Target, ferrochelatase from Bacillales: MRGIVLLNPNYKIGDLHTNESFAIQKIVTDKYMEEKNISPVILNPYQIHLYYTIPHELLFNLQNRKTDQIDCLVLHSPETIERFIYIYPEKWLELCGYFKEIISVATQTPVRKYEAN

Starting antibody Fv (heavy-chain residues prefixed H:, light-chain L:, target unprefixed; each chain numbered sequentially): VH: QVQLQQSGPRLVRPSQTLSLTCAISGDSVSNKYSVWSWIRQSPSRGLEWLGRTSPQFLQQNDYAVSVKSRITVNPDTSRNQFTLQLNSVTPEDTALYYCARTNLKIFGSGLVFDYWGQGTLVTVSS VL: QSALTQPASVSGSPGQSITISCTGTSSNVEYMDFVSWYQQHPDKAPKVLLYEVSKRPSGVSSRFSGSKSGNTASLTISGLQAEDQADYHCSSRASLRTLVFGGGTKLTVL

A model of the two together, with the target as the first chain:
Amino acid sequence: MRGIVLLNPNYKIGDLHTNESFAIQKIVTDKYMEEKNISPVILNPYQIHLYYTIPHELLFNLQNRKTDQIDCLVLHSPETIERFIYIYPEKWLELCGYFKEIISVATQTPVRKYEAN
Amino acid sequence: QVQLQQSGPRLVRPSQTLSLTCAISGDSVSNKYSVWSWIRQSPSRGLEWLGRTSPQFLQQNDYAVSVKSRITVNPDTSRNQFTLQLNSVTPEDTALYYCARTNLKIFGSGLVFDYWGQGTLVTVSS
Amino acid sequence: QSALTQPASVSGSPGQSITISCTGTSSNVEYMDFVSWYQQHPDKAPKVLLYEVSKRPSGVSSRFSGSKSGNTASLTISGLQAEDQADYHCSSRASLRTLVFGGGTKLTVL
């Protein structure tokens, strides 16, 4: 099972500082990846981290590759991607198309399936 | 061609629940590019956006602060419609109610309403 | 909560150009491109004229144009016609999740 982790360094969990929130997001998603035996996908050979933080950059890297669908996109919670969804809904829908499912670890929320159009 | 056909009562008593239905033809209530809203209009408040179905992945609907505690919007895929419930109505809820569609692919990030229902004038009176 | 302010009424003669303003805040007008404009004739639902400040949907006349400066968005109608007599509403986001309308402007064509 292959996946990509997307974190939000600007998101605040409750009243925490953003650096504490980012550390929690990373710990929670790393634990999920390990427990579910999910191998991280690396799209950019110069990538320093095994995760992404910029949804536009992730989408750009996916668009520039001929790839089979990746098994999952792993997020801490829906709120970490909320601003991108509301401002760029068409890009969000395109991004989702590169993955078989979208996983929100903190909520364990099931992914809604899209209808074919 | 997309059409929105509204139905529901025209008179509701204070403290009761206002319920309206919007039937959809030419689109699906579950279409991933479509978001479904209720909007009302009165002489004193003008146009007032009330709420909408959530974009896919997000799990909660968005509601205007003024009605958030009293409103529910429910999609019904089996009947290809969506409903408004507004609890505990007062005479200030008297308005012309519209359902409306936003197409996210055409209009991007904005709440832009390209198709509207015919309107339902609801009077809240004893 | 941010409100959008429009003049209550404007008027013009056939063939003239008129401008309707919609004033908000830096967060809902100046720094974001989510202003839309609707035309509403009596006893009819509103019809979108412009979205994202200046974009025109298919089927809307090029006589309708939009712009923004600071906290104020503007709808300009050139070559006024009798059928342009209607109410005009602006809208924009009140927050990431919510939307507001302006109070509306009645246009009279003299």

All structures and binding changes described here were predicted computationally, not measured in the laboratory.

## Candidate 1: H:Gly108Glu

H:Gly108Glu underperformed the starting design in silico and was dropped. The glycine, in CDR-H3, had grazed Pro89 and Glu90. The variant could not be placed reliably, so repulsion from Glu90 remained only a possible explanation.

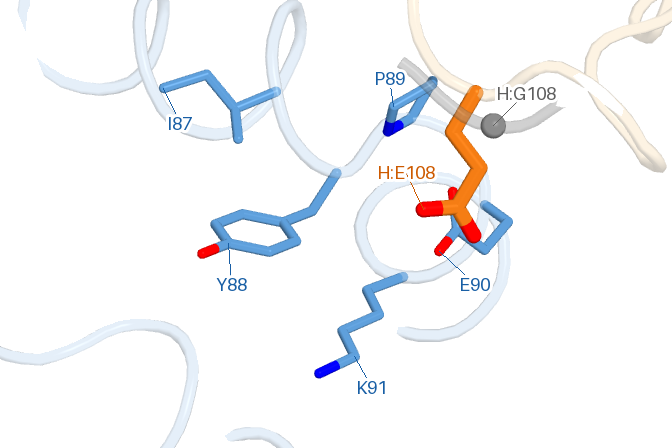
H:Gly108Glu overlaid on the earlier pose near Pro89 and Glu90, with the old residue gray, the new orange and the target blue. Dashes in these pictures mark polar contacts in a single prediction; the discussion ignores those that don't recur across predictions.

## Candidate 2: H:Arg52His, H:Gln59Asn

With H:Arg52His and H:Gln59Asn in CDR-H2, predicted affinity fell sharply, and the starting design stayed. H:Arg52 had rested against Tyr86, whereas H:Gln59 had no consistent partner. No dependable complex emerged, and neither substitution could be blamed alone.

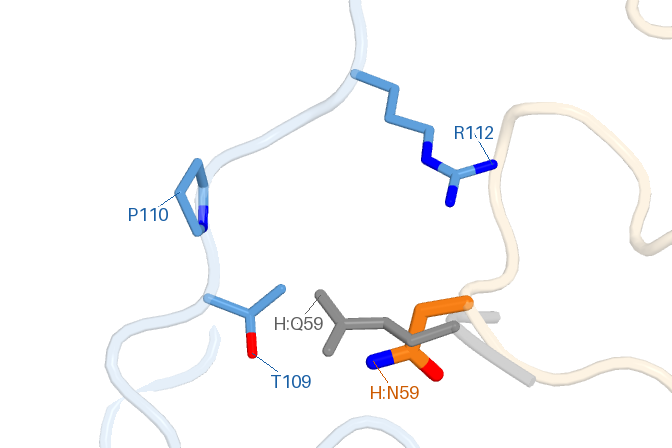
H:Gln59Asn overlaid on the earlier pose, with Thr109, Pro110 and Arg112.

## Candidate 3: H:Ser109Leu

H:Ser109Leu greatly decreased predicted affinity and was discarded. This CDR-H3 serine had lain against Ile87 and hydrogen-bonded to its backbone. Leucine is bulkier and has no hydroxyl, but the variant's uncertain placement left the cause unresolved.

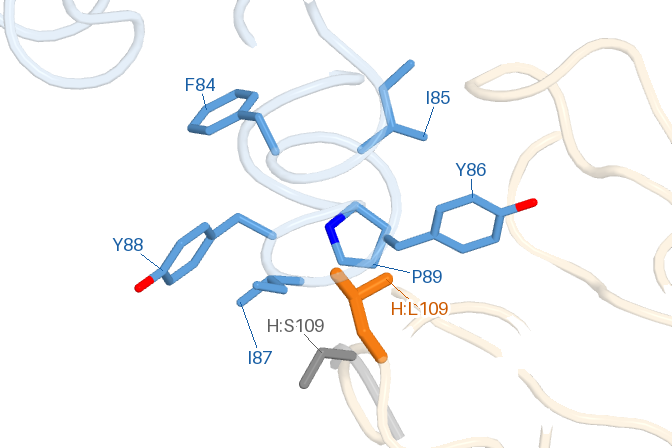
H:Ser109Leu superimposed on the earlier pose beside Ile87 and Pro89.

## Candidate 4: H:Gln56Ile, H:Phe57Leu, H:Leu58Tyr

Together, H:Gln56Ile, H:Phe57Leu and H:Leu58Tyr outperformed the starting design in silico, giving the best design so far. In CDR-H2, H:Ile56 exchanged glutamine's packing against Tyr114 for light contacts over a wider patch, including Ile85, Trp92 and Leu93. H:Leu57 kept Trp92 and traded Ile102 for Pro78, while H:Tyr58 met Pro78 instead of Ile85 and Tyr86.

The loop may have matched this nonpolar surface better, though no single substitution could be credited. The gain came despite losing the H:Arg52 contact with Tyr86 and the H:Ser109 hydrogen bond.

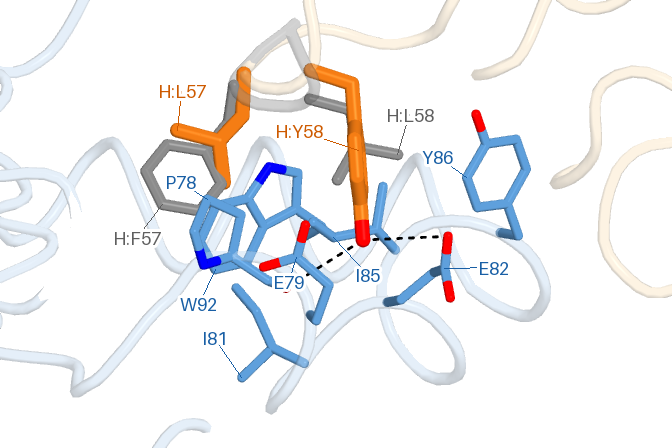
H:Phe57Leu and H:Leu58Tyr with Pro78, Ile85, Tyr86 and Trp92.

## Candidate 5: H:Tyr58Leu, H:Phe107Ile, L:Arg93Leu

Combining H:Tyr58Leu, H:Phe107Ile and L:Arg93Leu made predicted affinity fall far below that of candidate 4, which was retained. H:Leu58 held Pro78 and added Tyr86, and neither residue at H:107 engaged the target consistently. In CDR-L3, however, L:Leu93 lost arginine's hydrogen bond to the Tyr86 backbone and its contact with Ile87, plausibly the main cost.

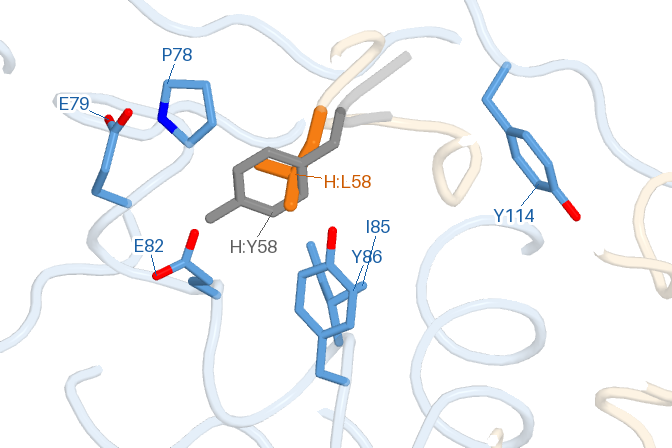
H:Tyr58Leu with Pro78 and Tyr86.

## Candidate 6: H:Leu57Met, H:Leu104Ile, H:Ser109Thr

The set H:Leu57Met, H:Leu104Ile and H:Ser109Thr markedly underperformed candidate 4 in silico and was set aside. H:Leu57 had contacted Pro78 and Trp92, while H:Leu104 sat against Pro89 and H:Ser109 brushed it. Although each substitution was conservative, the combination gave no trustworthy pose to explain the loss.

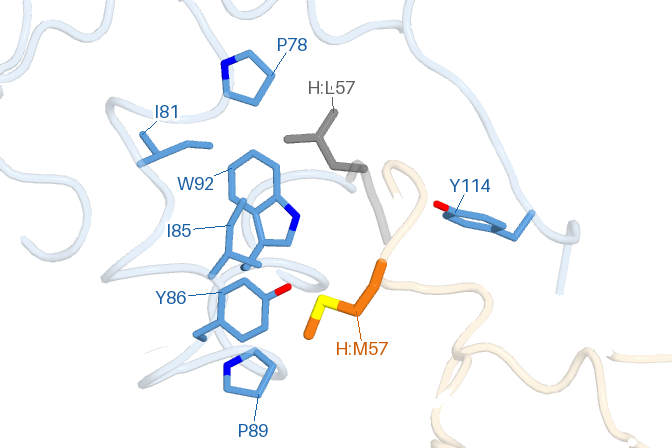
H:Leu57Met overlaid on the earlier pose near Pro78 and Trp92.

## Candidate 7: H:Pro55Phe, H:Leu57Phe

With H:Pro55Phe and H:Leu57Phe, predicted affinity rose above that of candidate 4, and both were carried forward. The restored H:Phe57 kept Pro78 and Trp92 and also reached Ile81, Ile85, Ile102 and Tyr114, whereas H:Phe55 only skimmed Tyr114. H:Ile56 gained backbone hydrogen bonds to Trp92 and Tyr114, and H:Lys32 settled against Leu93. The ring at H:57 probably filled the hydrophobic patch more fully, although replacing proline may also have reshaped the loop.

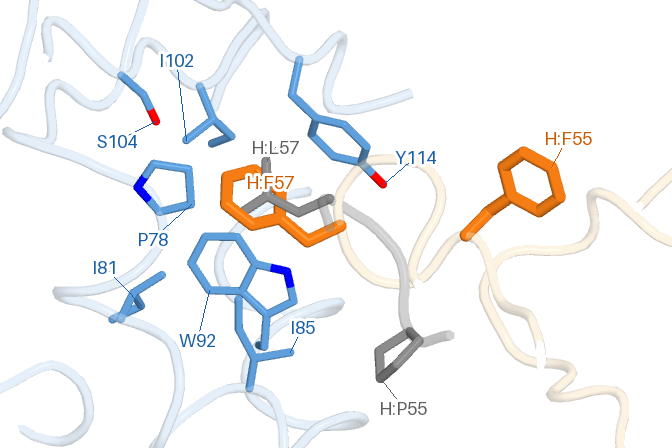
H:Pro55Phe and H:Leu57Phe with Ile81, Trp92, Ile102 and Tyr114.

## Candidate 8: L:Arg97Ile

L:Arg97Ile decreased predicted affinity steeply, leaving candidate 7 the best design so far. This CDR-L3 position still touched Tyr86 but lost its salt bridge to Glu82. The binder shifted, giving up both H:Ile56 backbone hydrogen bonds, and new bonds from H:Ser109 to Ile87 and Glu90 apparently did not compensate.

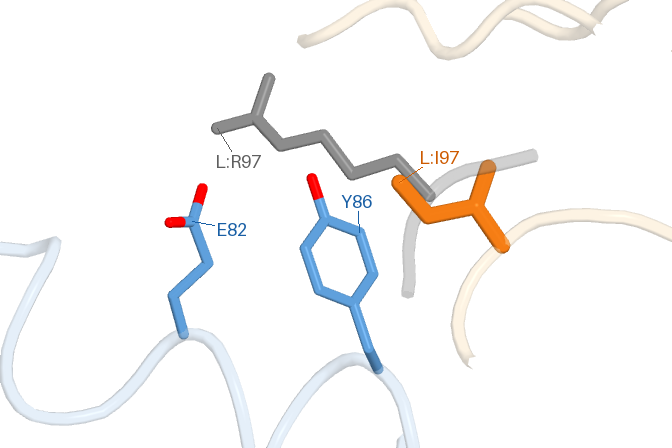
L:Arg97Ile with Glu82 and Tyr86.

## Candidate 9: L:Arg97Phe

L:Arg97Phe underperformed candidate 7 in silico by a wide margin and was not kept. Its binding geometry was uncertain. A ring could in principle pack against Tyr86, but it cannot pair with Glu82, suggesting that arginine's charge mattered.

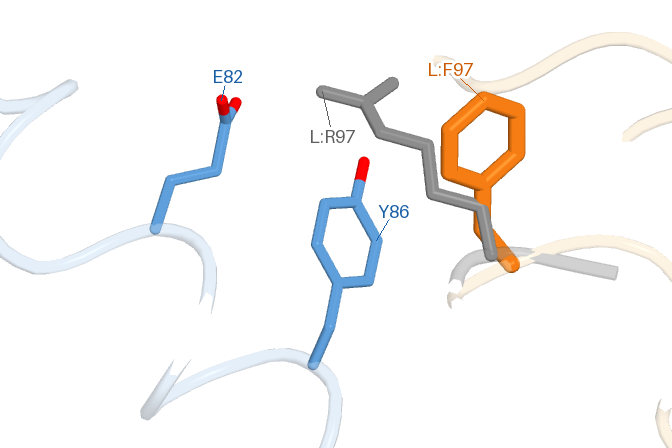
L:Arg97Phe beside Glu82 and Tyr86.

## Candidate 10: H:Lys105Arg, L:Arg97Glu

After H:Lys105Arg and L:Arg97Glu, predicted affinity fell heavily, so candidate 7 stood. H:Arg105 lost lysine's faint contact with Glu90. L:Glu97 formed a salt bridge with Arg83 instead of Glu82, plus a backbone hydrogen bond to Tyr86. Despite further new contacts, the hydrogen bonds from H:Asp62 to Tyr86 and H:Ile56 to Trp92 disappeared. The new ion pair seemed a poor replacement, although its effect was not isolated.

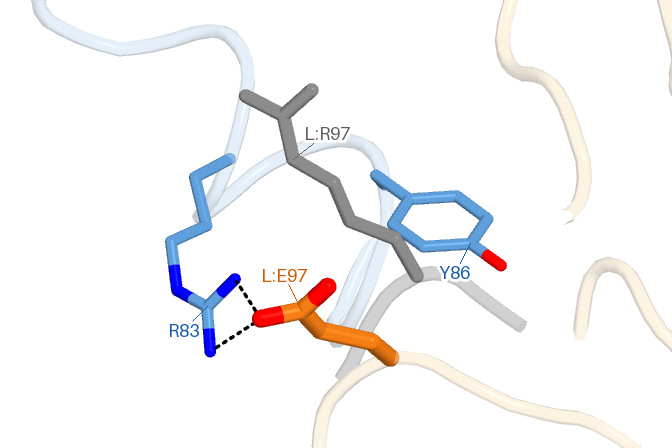
L:Arg97Glu with Arg83 and Tyr86, the earlier binder overlaid on the new pose.

## Candidate 11: H:Lys32Arg, L:Arg93Gly

Pairing H:Lys32Arg with L:Arg93Gly greatly decreased predicted affinity relative to candidate 7, and both were dropped. In CDR-H1, H:Arg32 kept Leu93 but lost Tyr114. L:Gly93 gave up the hydrogen bond to the Tyr86 backbone. This echoed candidate 5 and suggested a role for L:Arg93, though neither candidate changed it alone.

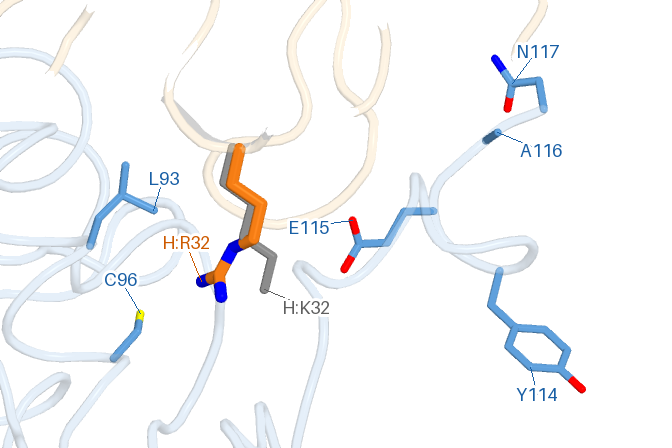
H:Lys32Arg with Leu93 and Tyr114.

## Candidate 12: H:Tyr58Glu, H:Gly108Tyr

H:Tyr58Glu with H:Gly108Tyr strongly underperformed in silico, and candidate 7 remained. H:Tyr58 had leaned on Pro78 and hydrogen-bonded to Ser104, whereas glutamate merely grazed Thr109 and Arg112. H:Tyr108 packed against Glu90, but H:Ile56 lost Pro89. Poorer nonpolar packing, loss of glycine's flexibility, or both may have been responsible.

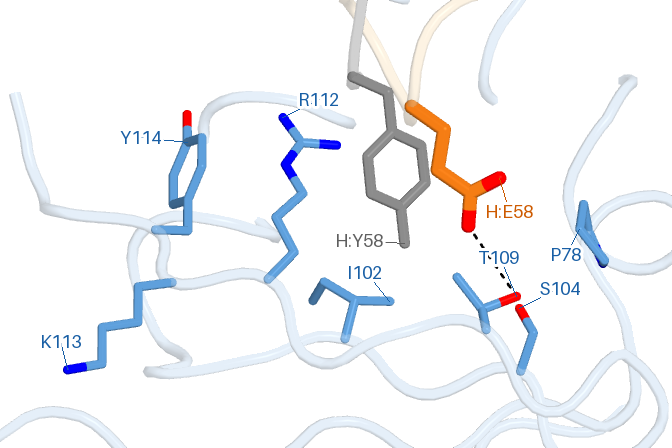
H:Tyr58Glu with Pro78, Ser104, Thr109 and Arg112.

## Candidate 13: H:Ser54His

H:Ser54His increased predicted affinity over candidate 7 and became the best design so far. The CDR-H2 serine had made no lasting contact, whereas histidine both packed against Tyr86 and hydrogen-bonded to it. L:Arg93 also regained Ile87. Histidine's longer reach and polar ring probably suited tyrosine, which offers both an aromatic face and a hydroxyl.

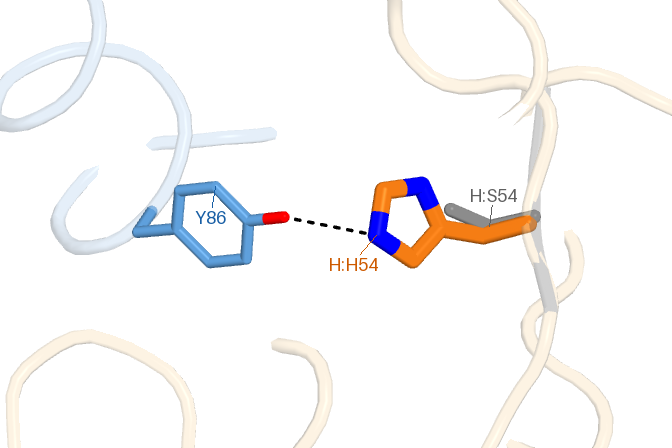
H:Ser54His beside Tyr86.

## Candidate 14: H:Tyr58Trp, H:Leu104Gly, H:Gly108Thr

With H:Tyr58Trp, H:Leu104Gly and H:Gly108Thr, predicted affinity fell sharply, and candidate 13 was retained. H:Trp58 kept Pro78 and added Arg112, while H:Thr108, like glycine, made only glancing contacts. Removing the H:Leu104 side chain abolished its packing against Pro89, a likely cost that could not be separated from the other substitutions.

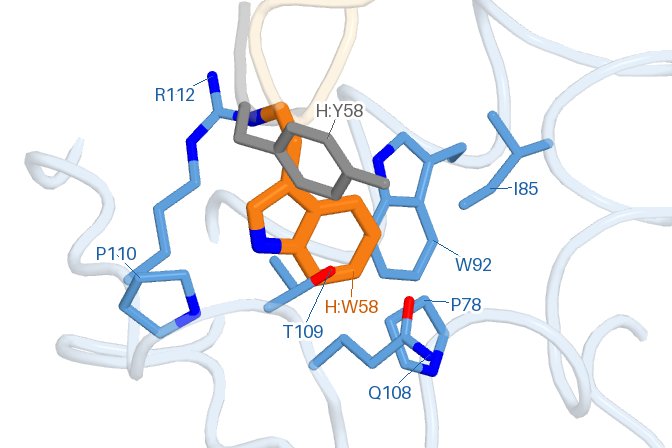
H:Tyr58Trp with Pro78 and Arg112.

## Candidate 15: H:Ser109Phe

H:Ser109Phe underperformed candidate 13 in silico and was not adopted. Serine had only brushed Pro89, whereas phenylalanine lay against both Tyr86 and Pro89. L:Arg93 lost Ile87, but the contacts did not clearly explain the decline.

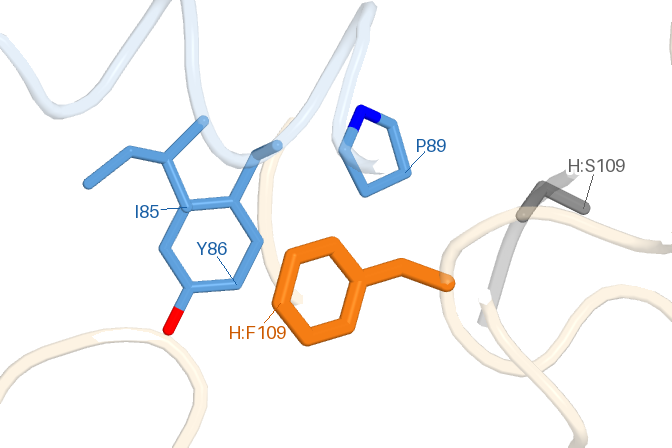
H:Ser109Phe with Tyr86 and Pro89, the earlier binder overlaid on the new pose.

## The final design

Candidate 13 was best overall, with a confidently modelled interface and predicted affinity far above the start. Its net substitutions were H:Ser54His, H:Pro55Phe, H:Gln56Ile and H:Leu58Tyr.

Final sequence: VH: QVQLQQSGPRLVRPSQTLSLTCAISGDSVSNKYSVWSWIRQSPSRGLEWLGRTHFIFYQQNDYAVSVKSRITVNPDTSRNQFTLQLNSVTPEDTALYYCARTNLKIFGSGLVFDYWGQGTLVTVSS VL: QSALTQPASVSGSPGQSITISCTGTSSNVEYMDFVSWYQQHPDKAPKVLLYEVSKRPSGVSSRFSGSKSGNTASLTISGLQAEDQADYHCSSRASLRTLVFGGGTKLTVL

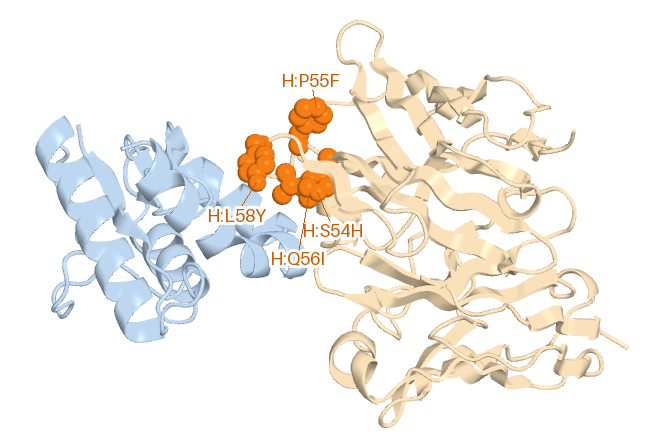
The final complex, with the target pale blue, the binder pale orange and side chains differing from the start as orange spheres.

## What the predictions favored

The predictions favored hydrophobic side chains over the target's largely helical nonpolar surface. These were an aromatic H:Phe57 among Leu75, Pro78, Ile81, Ile85, Trp92 and Ile102, an aliphatic H:Ile56 against Ile85, Pro89 and Leu93, H:Tyr58 on Pro78, and H:Leu104 on Pro89. H:Lys32 and H:Tyr33 also covered Leu93. Support for these came from contacts and combined substitutions.

Around Tyr86, they favored hydrogen-bonding partners, namely H:His54, the framework residue H:Asp62 and L:Arg93, with L:Leu96 packing alongside and a positive L:Arg97 paired with Glu82. Single substitutions directly supported H:His54 and L:Arg97.

They disfavored neutral or acidic replacements for L:Arg97, combinations that removed L:Arg93 or H:Leu104, and larger residues in place of H:Gly108 or H:Ser109, even when these added contacts.